The target was the D-xylose utilization operon transcriptional repressor from Actinomycetes.

Target sequence: MTKSVEPLATAAPLPSSRRHQIADWLREQIVKGALPPGSQLKQDVLAAHLGASPGPVREALRQLESEGLVHHIPNRGAFVATVSAEELLGVLLPVRLAIEQFAVEAACADPAVLAELERLVALMDRAAGDDDLEQLNDLDVLFHETIVKSARSEHAMQLWASVQPRIRMQIYRLAKRHESPFAIPDEHRALLEAIRAGGPDGRRSALDTHIVASARELLAVAEPE

Starting minibinder: MTLEELEAAVAEVQKTKDKKEVRRLLREANKMMAEMFETGSDDHPKFHKLFLLWPILFALKNQ

Computed backbone of the complex, before any changes:
């Protein structure tokens, strides 16, 4: 019959709804590349594997479609979204840059935020030493999210949430090709120094280099793919 | 790693909250599930049990 994992002694995190659990799992597989861009997400196959009825699976796919990670093609079904280099460079990264440039002035004015960013870079150093690329990716996201959160703007966070997963999906795939694991903490250390020591124009320029110029370089190397 | 070993390890990490171990177990669960999905495995009871464990690990990672 069914076997469940019961909490043993204390309150574990409360399980989310079935739809949210399915969406979380699919989102992780999509962002980390286990379900690659352009692949089909067959509802009946997913329902069978997940031990779920079609309703929760369909709702999870709709949630991911609203997040831009899934695209529905009439008469063909649901597919993992693709993001062109044109869209990444022309739309997604400029939006991310504008959000972070707005937020960085609050971040640089708050010693607690700066201390947290430094702590995250130190964690990146440890993850690089462990060759833990998944942790490096997670810490990268958290570093930039910490900057955005410092602005205490609901609109900035909503915009960040809408673009970050698609950017992460593409950058994660591209960044794995030839980069030393220590490139990630080194780049973030340099960015943090520019945030701390620069003036407003220096901070904006450092973010542009970190977010846009680095992505442009990665795409140039990857295009013969 | 076997499913039984993963179940026991998840029960233990719920007590310890060891984040490095949570990440390791989550990677193991993801690897097992991805392999079964890629090969078209019809061992749905195993996949379902893995999916019962996965949200626990994911929530612990994000705590």
């Amino acid at each position: 019959m069914t076997k469940s994992v019961e909490p043993l002694a204390t309150a574990a995190p409360l399980p989310s709804s079935r739809r949210h659990q399915i969406a979380d799992w699919l989102r992780e597989q999509i962002v980390k590349g286990a379900l690659p861009p352009g692949s089909q997400l067959k509802q009946d196959v997913l329902a069978a594997h997940l031990g779920a009825s079609p309703g929760p699976v369909r709702e999870a796919l709709r949630q991911l479609e609203s997040e831009g990670l899934v695209h529905h093609i009439p008469n063909r079904g649901a597919f993992v979204a693709t993001v062109s280099a044109e869209e990444l460079l022309g739309v997604l990264l400029p939006v991310r840059l504008a959000i972070e440039q707005f937020a960085v002035e609050a971040a640089c004015a708050d010693p607690a935020v700066l201390a947290e960013l430094e702590r995250l870079v130190a964690l990146m150093d440890r993850a690089a030493g462990d060759d833990d690329l998944e942790q490096l990716n997670d810490l990268d996201v958290l570093f930039h999210e910490t900057i955005v959160k410092s602005a205490r703007s609901e609109h900035a966070m909503q915009l960040w949430a809408s673009v970050q997963p698609r950017i992460r999906m593409q950058i994660y795939r591209l960044a794995k090709r030839h980069e030393s694991p220590f490139a990630i903490p080194d780049e973030h250390r340099a960015l943090l120094e520019a945030i701390r020591a620069g003036g407003p124009d220096g901070r904006r320029s450092a973010l542009d280099t970190h977010i846009v110029a680095s992505a442009r370089e990665l795409l140039a190397v990857a295009e013969p793919e | 790693m076997t499913l039984e070993e993963l179940e026991a390890a998840v029960a233990e990490v719920q007590k310890t909250k060891d984040k490095k171990e949570v990440r390791r177990l989550l990677r193991e669960a993801n690897k097992m599930m991805a392999e079964m999905f890629e090969t078209g495995s019809d061992d749905h009871p195993k996949f379902h049990k893995l999916f019962l464990l996965w949200p626990i690990l994911f929530a612990l990672k994000n705590q």

All structures and outcomes came from computational predictions, not from measurements.

## Mutant 1

K20N was paired with an edit in the binder's third helix, giving K20->N + F51->K. K20 had formed a salt bridge with target D130, and F51 had rested against target R18, Q21, I22, W25 and L50. Predicted binding was greatly reduced, and the starting design remained the reference. No reliable complex emerged, plausibly because lysine put a charge into a largely nonpolar site, although removing K20 may also have mattered.

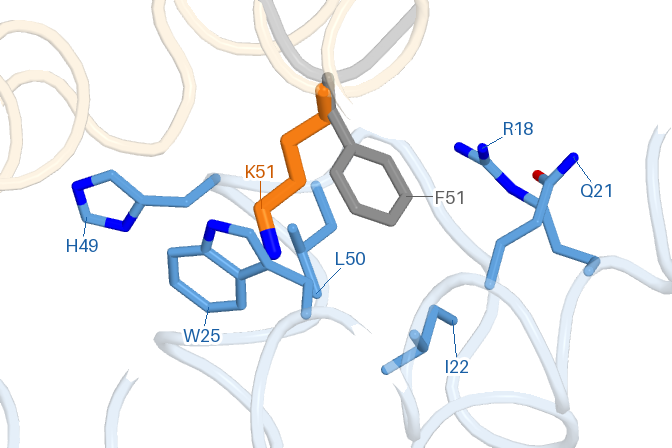
F51->K overlaid on the earlier pose near target R18, Q21, I22, W25 and L50, with the old side chain gray, the new one orange and target residues blue. In every panel, a dashed line is a polar contact in that particular model; the description keeps to bonds found in a majority of the models.

## Mutant 2

F37->L replaced a ring in the binder's second helix that touched target L35, L46 and H49. The modelled interface improved, and this mutant became the reference. L37 met target W25 instead, while binder H48 gained contact with target L50. The smaller side chain may have let the helices settle more comfortably.

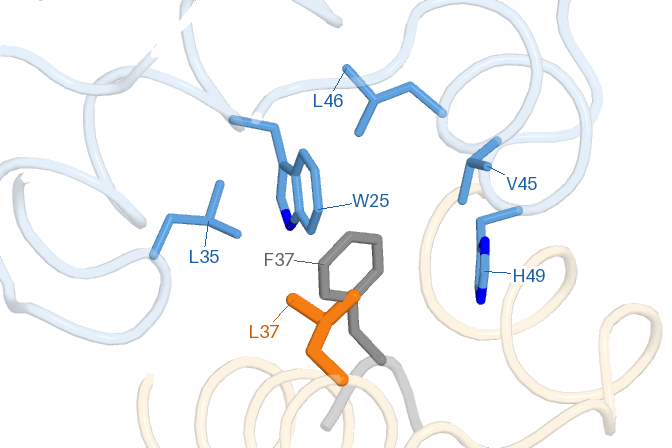
F37->L with target W25, L35, L46 and H49.

## Mutant 3

N30->D + S41->D altered a hydrogen-bond partner of target Q29 and a loop serine that grazed target H49. Predicted affinity fell. D30 kept the hydrogen bond and formed a salt bridge with target K32, but lay near the target's like-charged E134. D41 made no stable contact. Either edit could have been responsible.

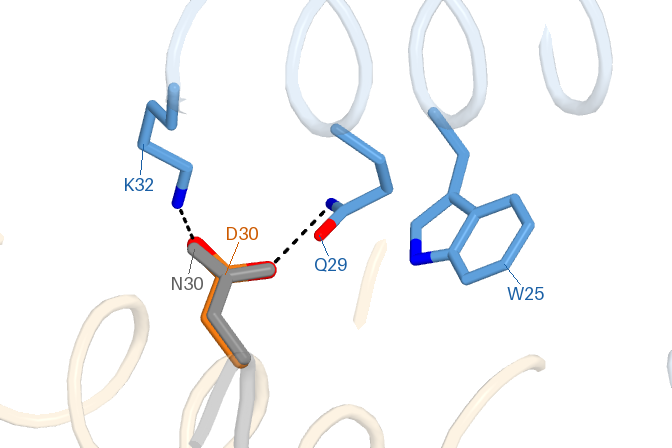
N30->D with target W25, Q29 and K32.

## Mutant 4

Before R23->M + F47->Y + P55->V, the arginine had contacted target D132 and Q135, the phenylalanine target W25, H49 and L50, and the proline target Q21. This mutant was far less likely to bind, by the model. It could not be placed with confidence, so contacts offered no explanation.

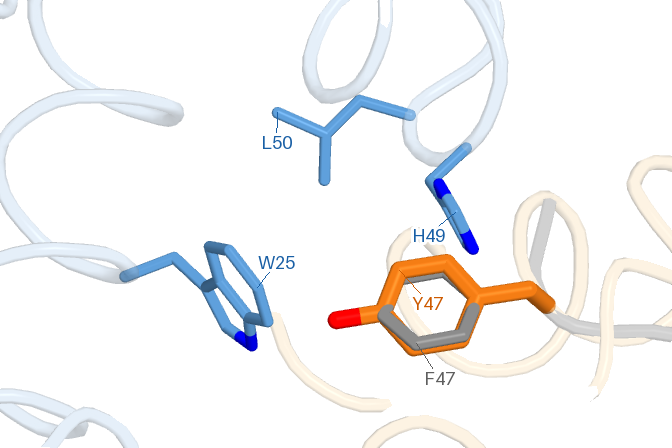
F47->Y overlaid on the earlier pose, with target W25, H49 and L50.

## Mutant 5

M33->Q changed a methionine lying against target W25. The edit was predicted to be harmful. Q33 still touched W25 and added a hydrogen bond to it, which perhaps did not repay the cost of removing an amide from water.

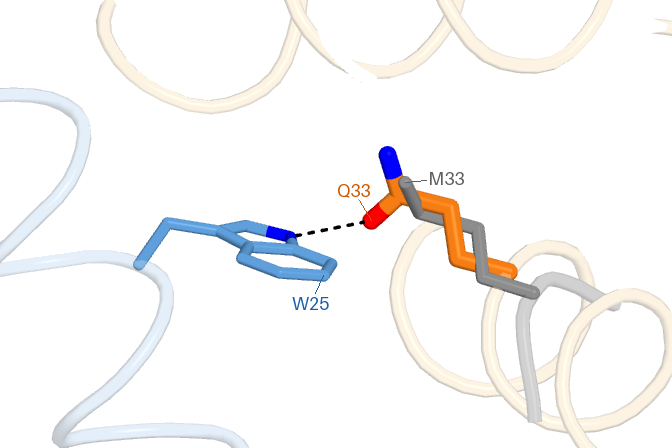
M33->Q beside target W25.

## Mutant 6

W54->I + F58->K removed two rings that lay over target D24 and E28, with W54 also touching target W25. The modelled interface deteriorated sharply. K58 paired with target E28, but I54 only brushed W25. Despite new contacts elsewhere, binder H48, F51 and P55 lost target G51, R18 and Q21, respectively, suggesting that the rings had helped seat the third helix.

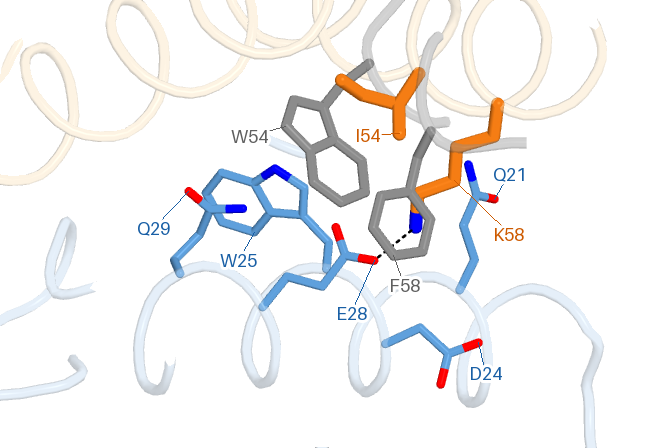
W54->I + F58->K with target D24, W25 and E28.

## Mutant 7

K20->R + A34->W + F58->R changed the partner of target D130, an alanine scarcely touching the target's own A34, and the ring over target D24 and E28. Predicted affinity fell steeply. R20 kept its salt bridge, W34 reached target W25 and L35, and R58 paired with target D24. However, binder H48 lost target L50 and G51, and binder F51 lost target R18. Added bulk or the missing ring may have shifted the binder.

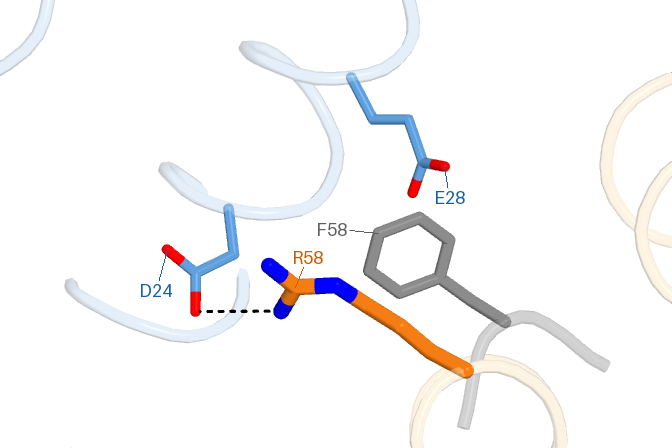
F58->R with target D24 and E28.

## Mutant 8

M33->Q + P55->N replaced residues touching target W25 and Q21, respectively. Predicted binding was improved, and both edits entered the reference. Q33 hydrogen-bonded to W25, N55 stayed against Q21, and binder H48 gained a backbone hydrogen bond with target H49. Binder L37 and F51 lost target W25 and R18, respectively. Since M33->Q alone had been unfavorable, the gain pointed to P55->N, possibly because removing a proline relaxed the helix.

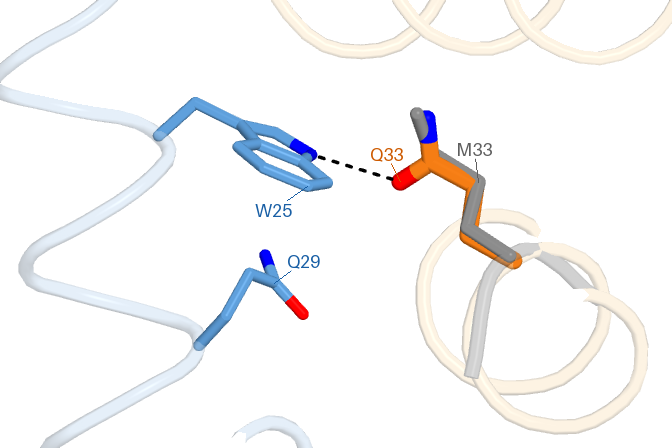
M33->Q with target W25 and Q29.

## Mutant 9

F47->Y + F51->Y added hydroxyls to two rings that shared target W25 and L50. The pair was predicted to be very harmful. Y47 lost target L50, and Y51 lost target Q21 and I22. At least one site probably lacked room or a polar partner for the hydroxyl.

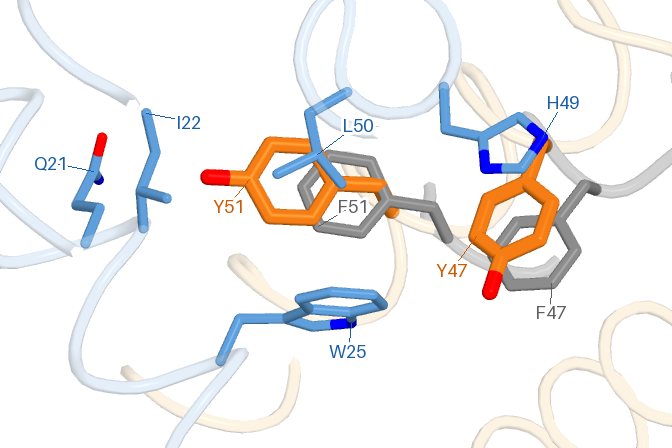
F47->Y + F51->Y with target Q21, I22, W25, H49 and L50.

## Mutant 10

R27->E + A34->V + F51->H altered an arginine contacting target D132 and E134, the alanine near target A34, and the ring against target Q21, I22, W25 and L50. Predicted binding was severely reduced, and no dependable pose was found. Repulsion of glutamate by the acidic patch and the greater polarity of histidine were both plausible causes.

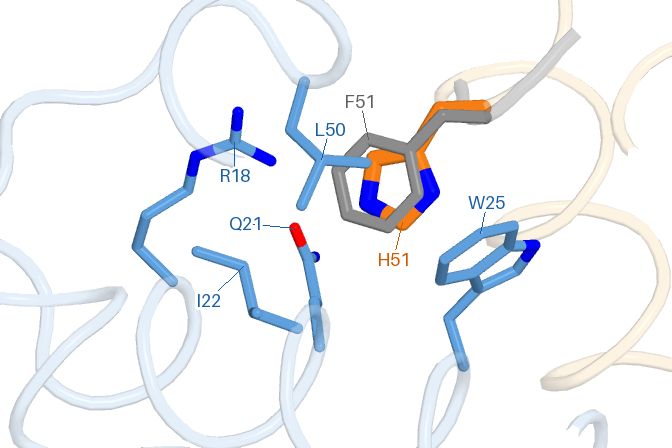
F51->H with target Q21, I22, W25 and L50.

## Mutant 11

In N30->D + L37->M + P45->A, the asparagine had bonded to target Q29, the leucine had skimmed target A34, L35 and H49, and the proline had lacked a consistent partner. Predicted binding was essentially unchanged, and the reference was kept. D30 again added a salt bridge to target K32 near target E134, so attraction and repulsion may have cancelled. M37 made only marginal contact, and A45 none that persisted.

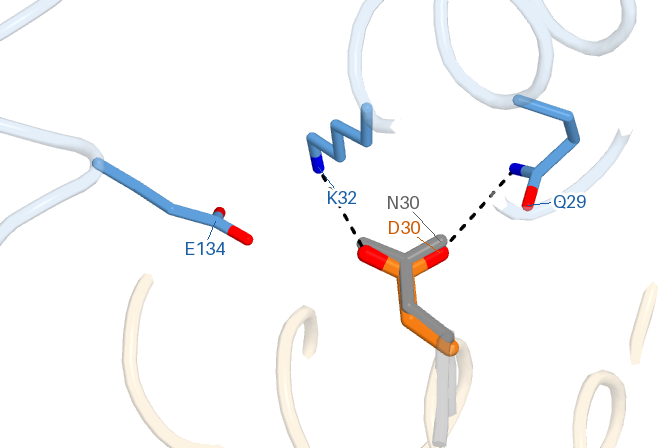
N30->D with target Q29, K32 and E134.

## Mutant 12

Q33->R + S41->N + F47->M replaced the hydrogen-bond partners of target W25 and H49, along with the ring against target W25, H49 and L50. By the model, binding became much less likely. With no trustworthy pose the cause stayed uncertain, though packing around W25 may have been disrupted.

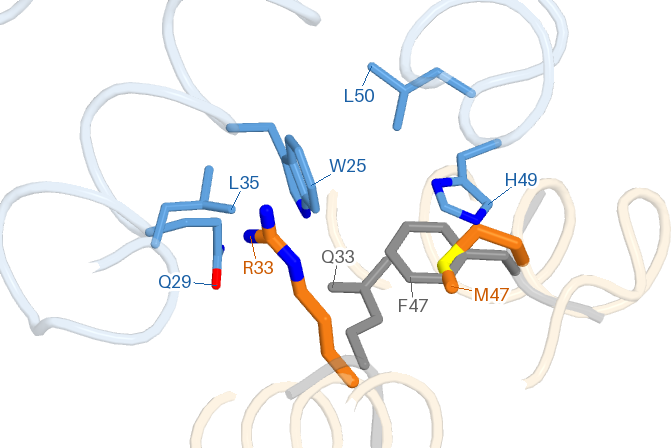
Q33->R + F47->M overlaid on the earlier pose, with target W25, Q29, H49 and L50.

## Mutant 13

E12->K + N30->D + L52->Q changed the partner of target Q29 at binder position 30 and two residues without regular target contacts. Predicted affinity rose, making this the reference. D30 kept Q29 and paired with target K32, still near target E134, while binder K12 and Q52 found no steady partners. Binder S41 lost its backbone hydrogen bond to target H49, and binder K61 approached the like-charged target R168. These contacts did not explain the gain, since D30 had behaved similarly in mutants 3 and 11.

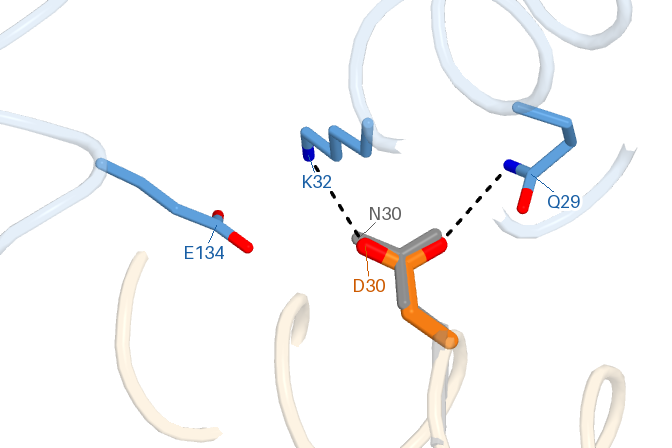
N30->D with target Q29, K32 and E134.

## Mutant 14

A34->K + F51->E put charges in place of an alanine with no lasting contact and the ring against target Q21, I22, W25 and L50. Predicted affinity fell drastically, and the binder had no well-defined placement. Burying a carboxylate among nonpolar residues was a likely cause, though it was not tested alone.

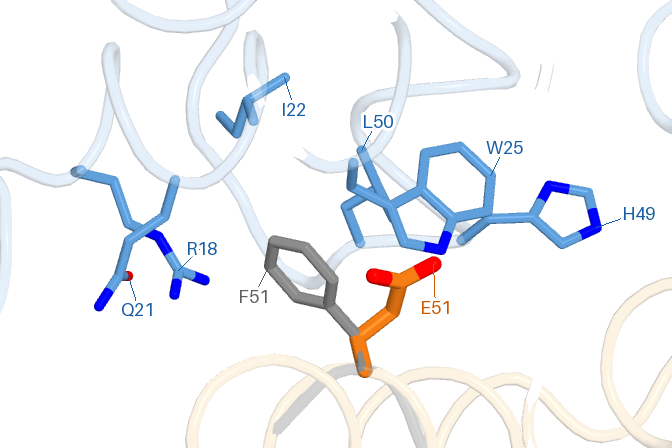
F51->E overlaid on the earlier pose, with target Q21, I22, W25 and L50.

## Mutant 15

S41->R replaced the loop serine that lightly touched target H49. The modelled interface deteriorated. R41 made no persistent contact, leaving the reason unclear; a small residue may have suited the loop better.

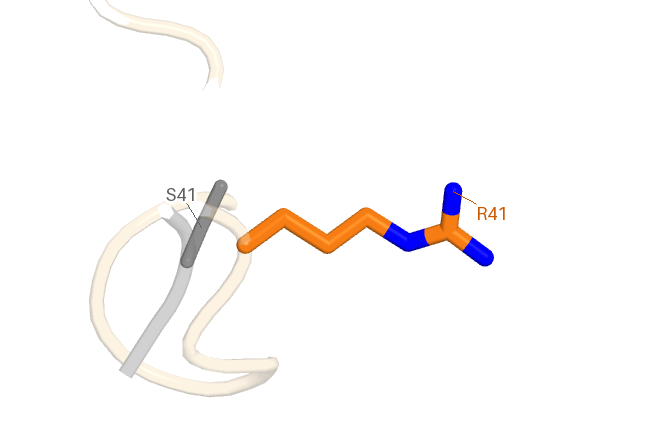
S41->R, with no target residue near enough to be drawn.

## Mutant 16

H48->Y changed a residue that lay against target L50 and G51 and shared a backbone hydrogen bond with target H49. The edit was predicted to be harmless, but was not adopted. Y48 preserved those contacts and added a hydrogen bond to target R18, which apparently contributed little.

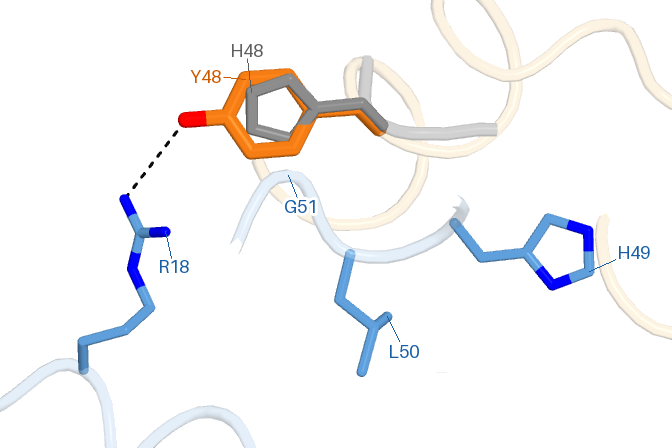
H48->Y with target R18, H49, L50 and G51.

## Final design

Mutant 13 was the best overall, carrying E12->K + N30->D + M33->Q + F37->L + L52->Q + P55->N. Its interface was confidently modelled, and predicted binding was greatly improved over the start.

Final sequence: MTLEELEAAVAKVQKTKDKKEVRRLLREADKMQAEMLETGSDDHPKFHKLFQLWNILFALKNQ

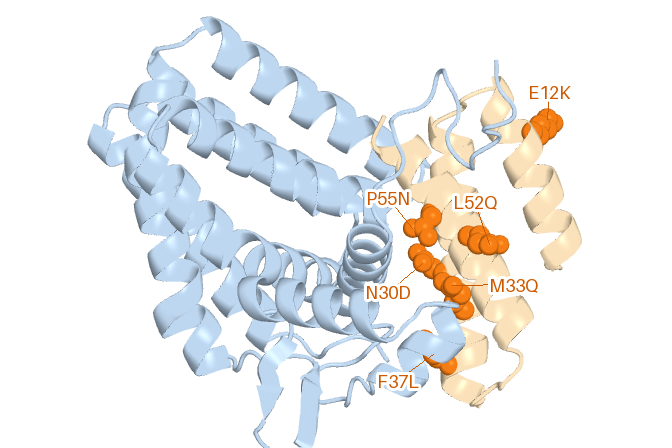
The final complex, with the target pale blue, the binder pale orange and side chains that differ from the start as orange spheres.

The predictions favored an aromatic face on the binder's third helix, with F47 and F51 against target W25 and L50, and W54 and F58 over target D24 and E28. Position 48 accepted histidine or tyrosine, and asparagine was preferred to proline at 55, at least alongside Q33. Leucine was preferred to phenylalanine at 37, and serine to arginine at 41. Basic binder residues K20, R23, R27 and K61 complemented target D130, D132 and D138, although none was tested alone.

The predictions disfavored every combination that replaced F47, F51, W54 or F58, even with tyrosine at the first two, and every one that enlarged binder A34, though those also removed a ring. Above all, they favored keeping the aromatic packing around target W25 over trading it for charged or polar side chains.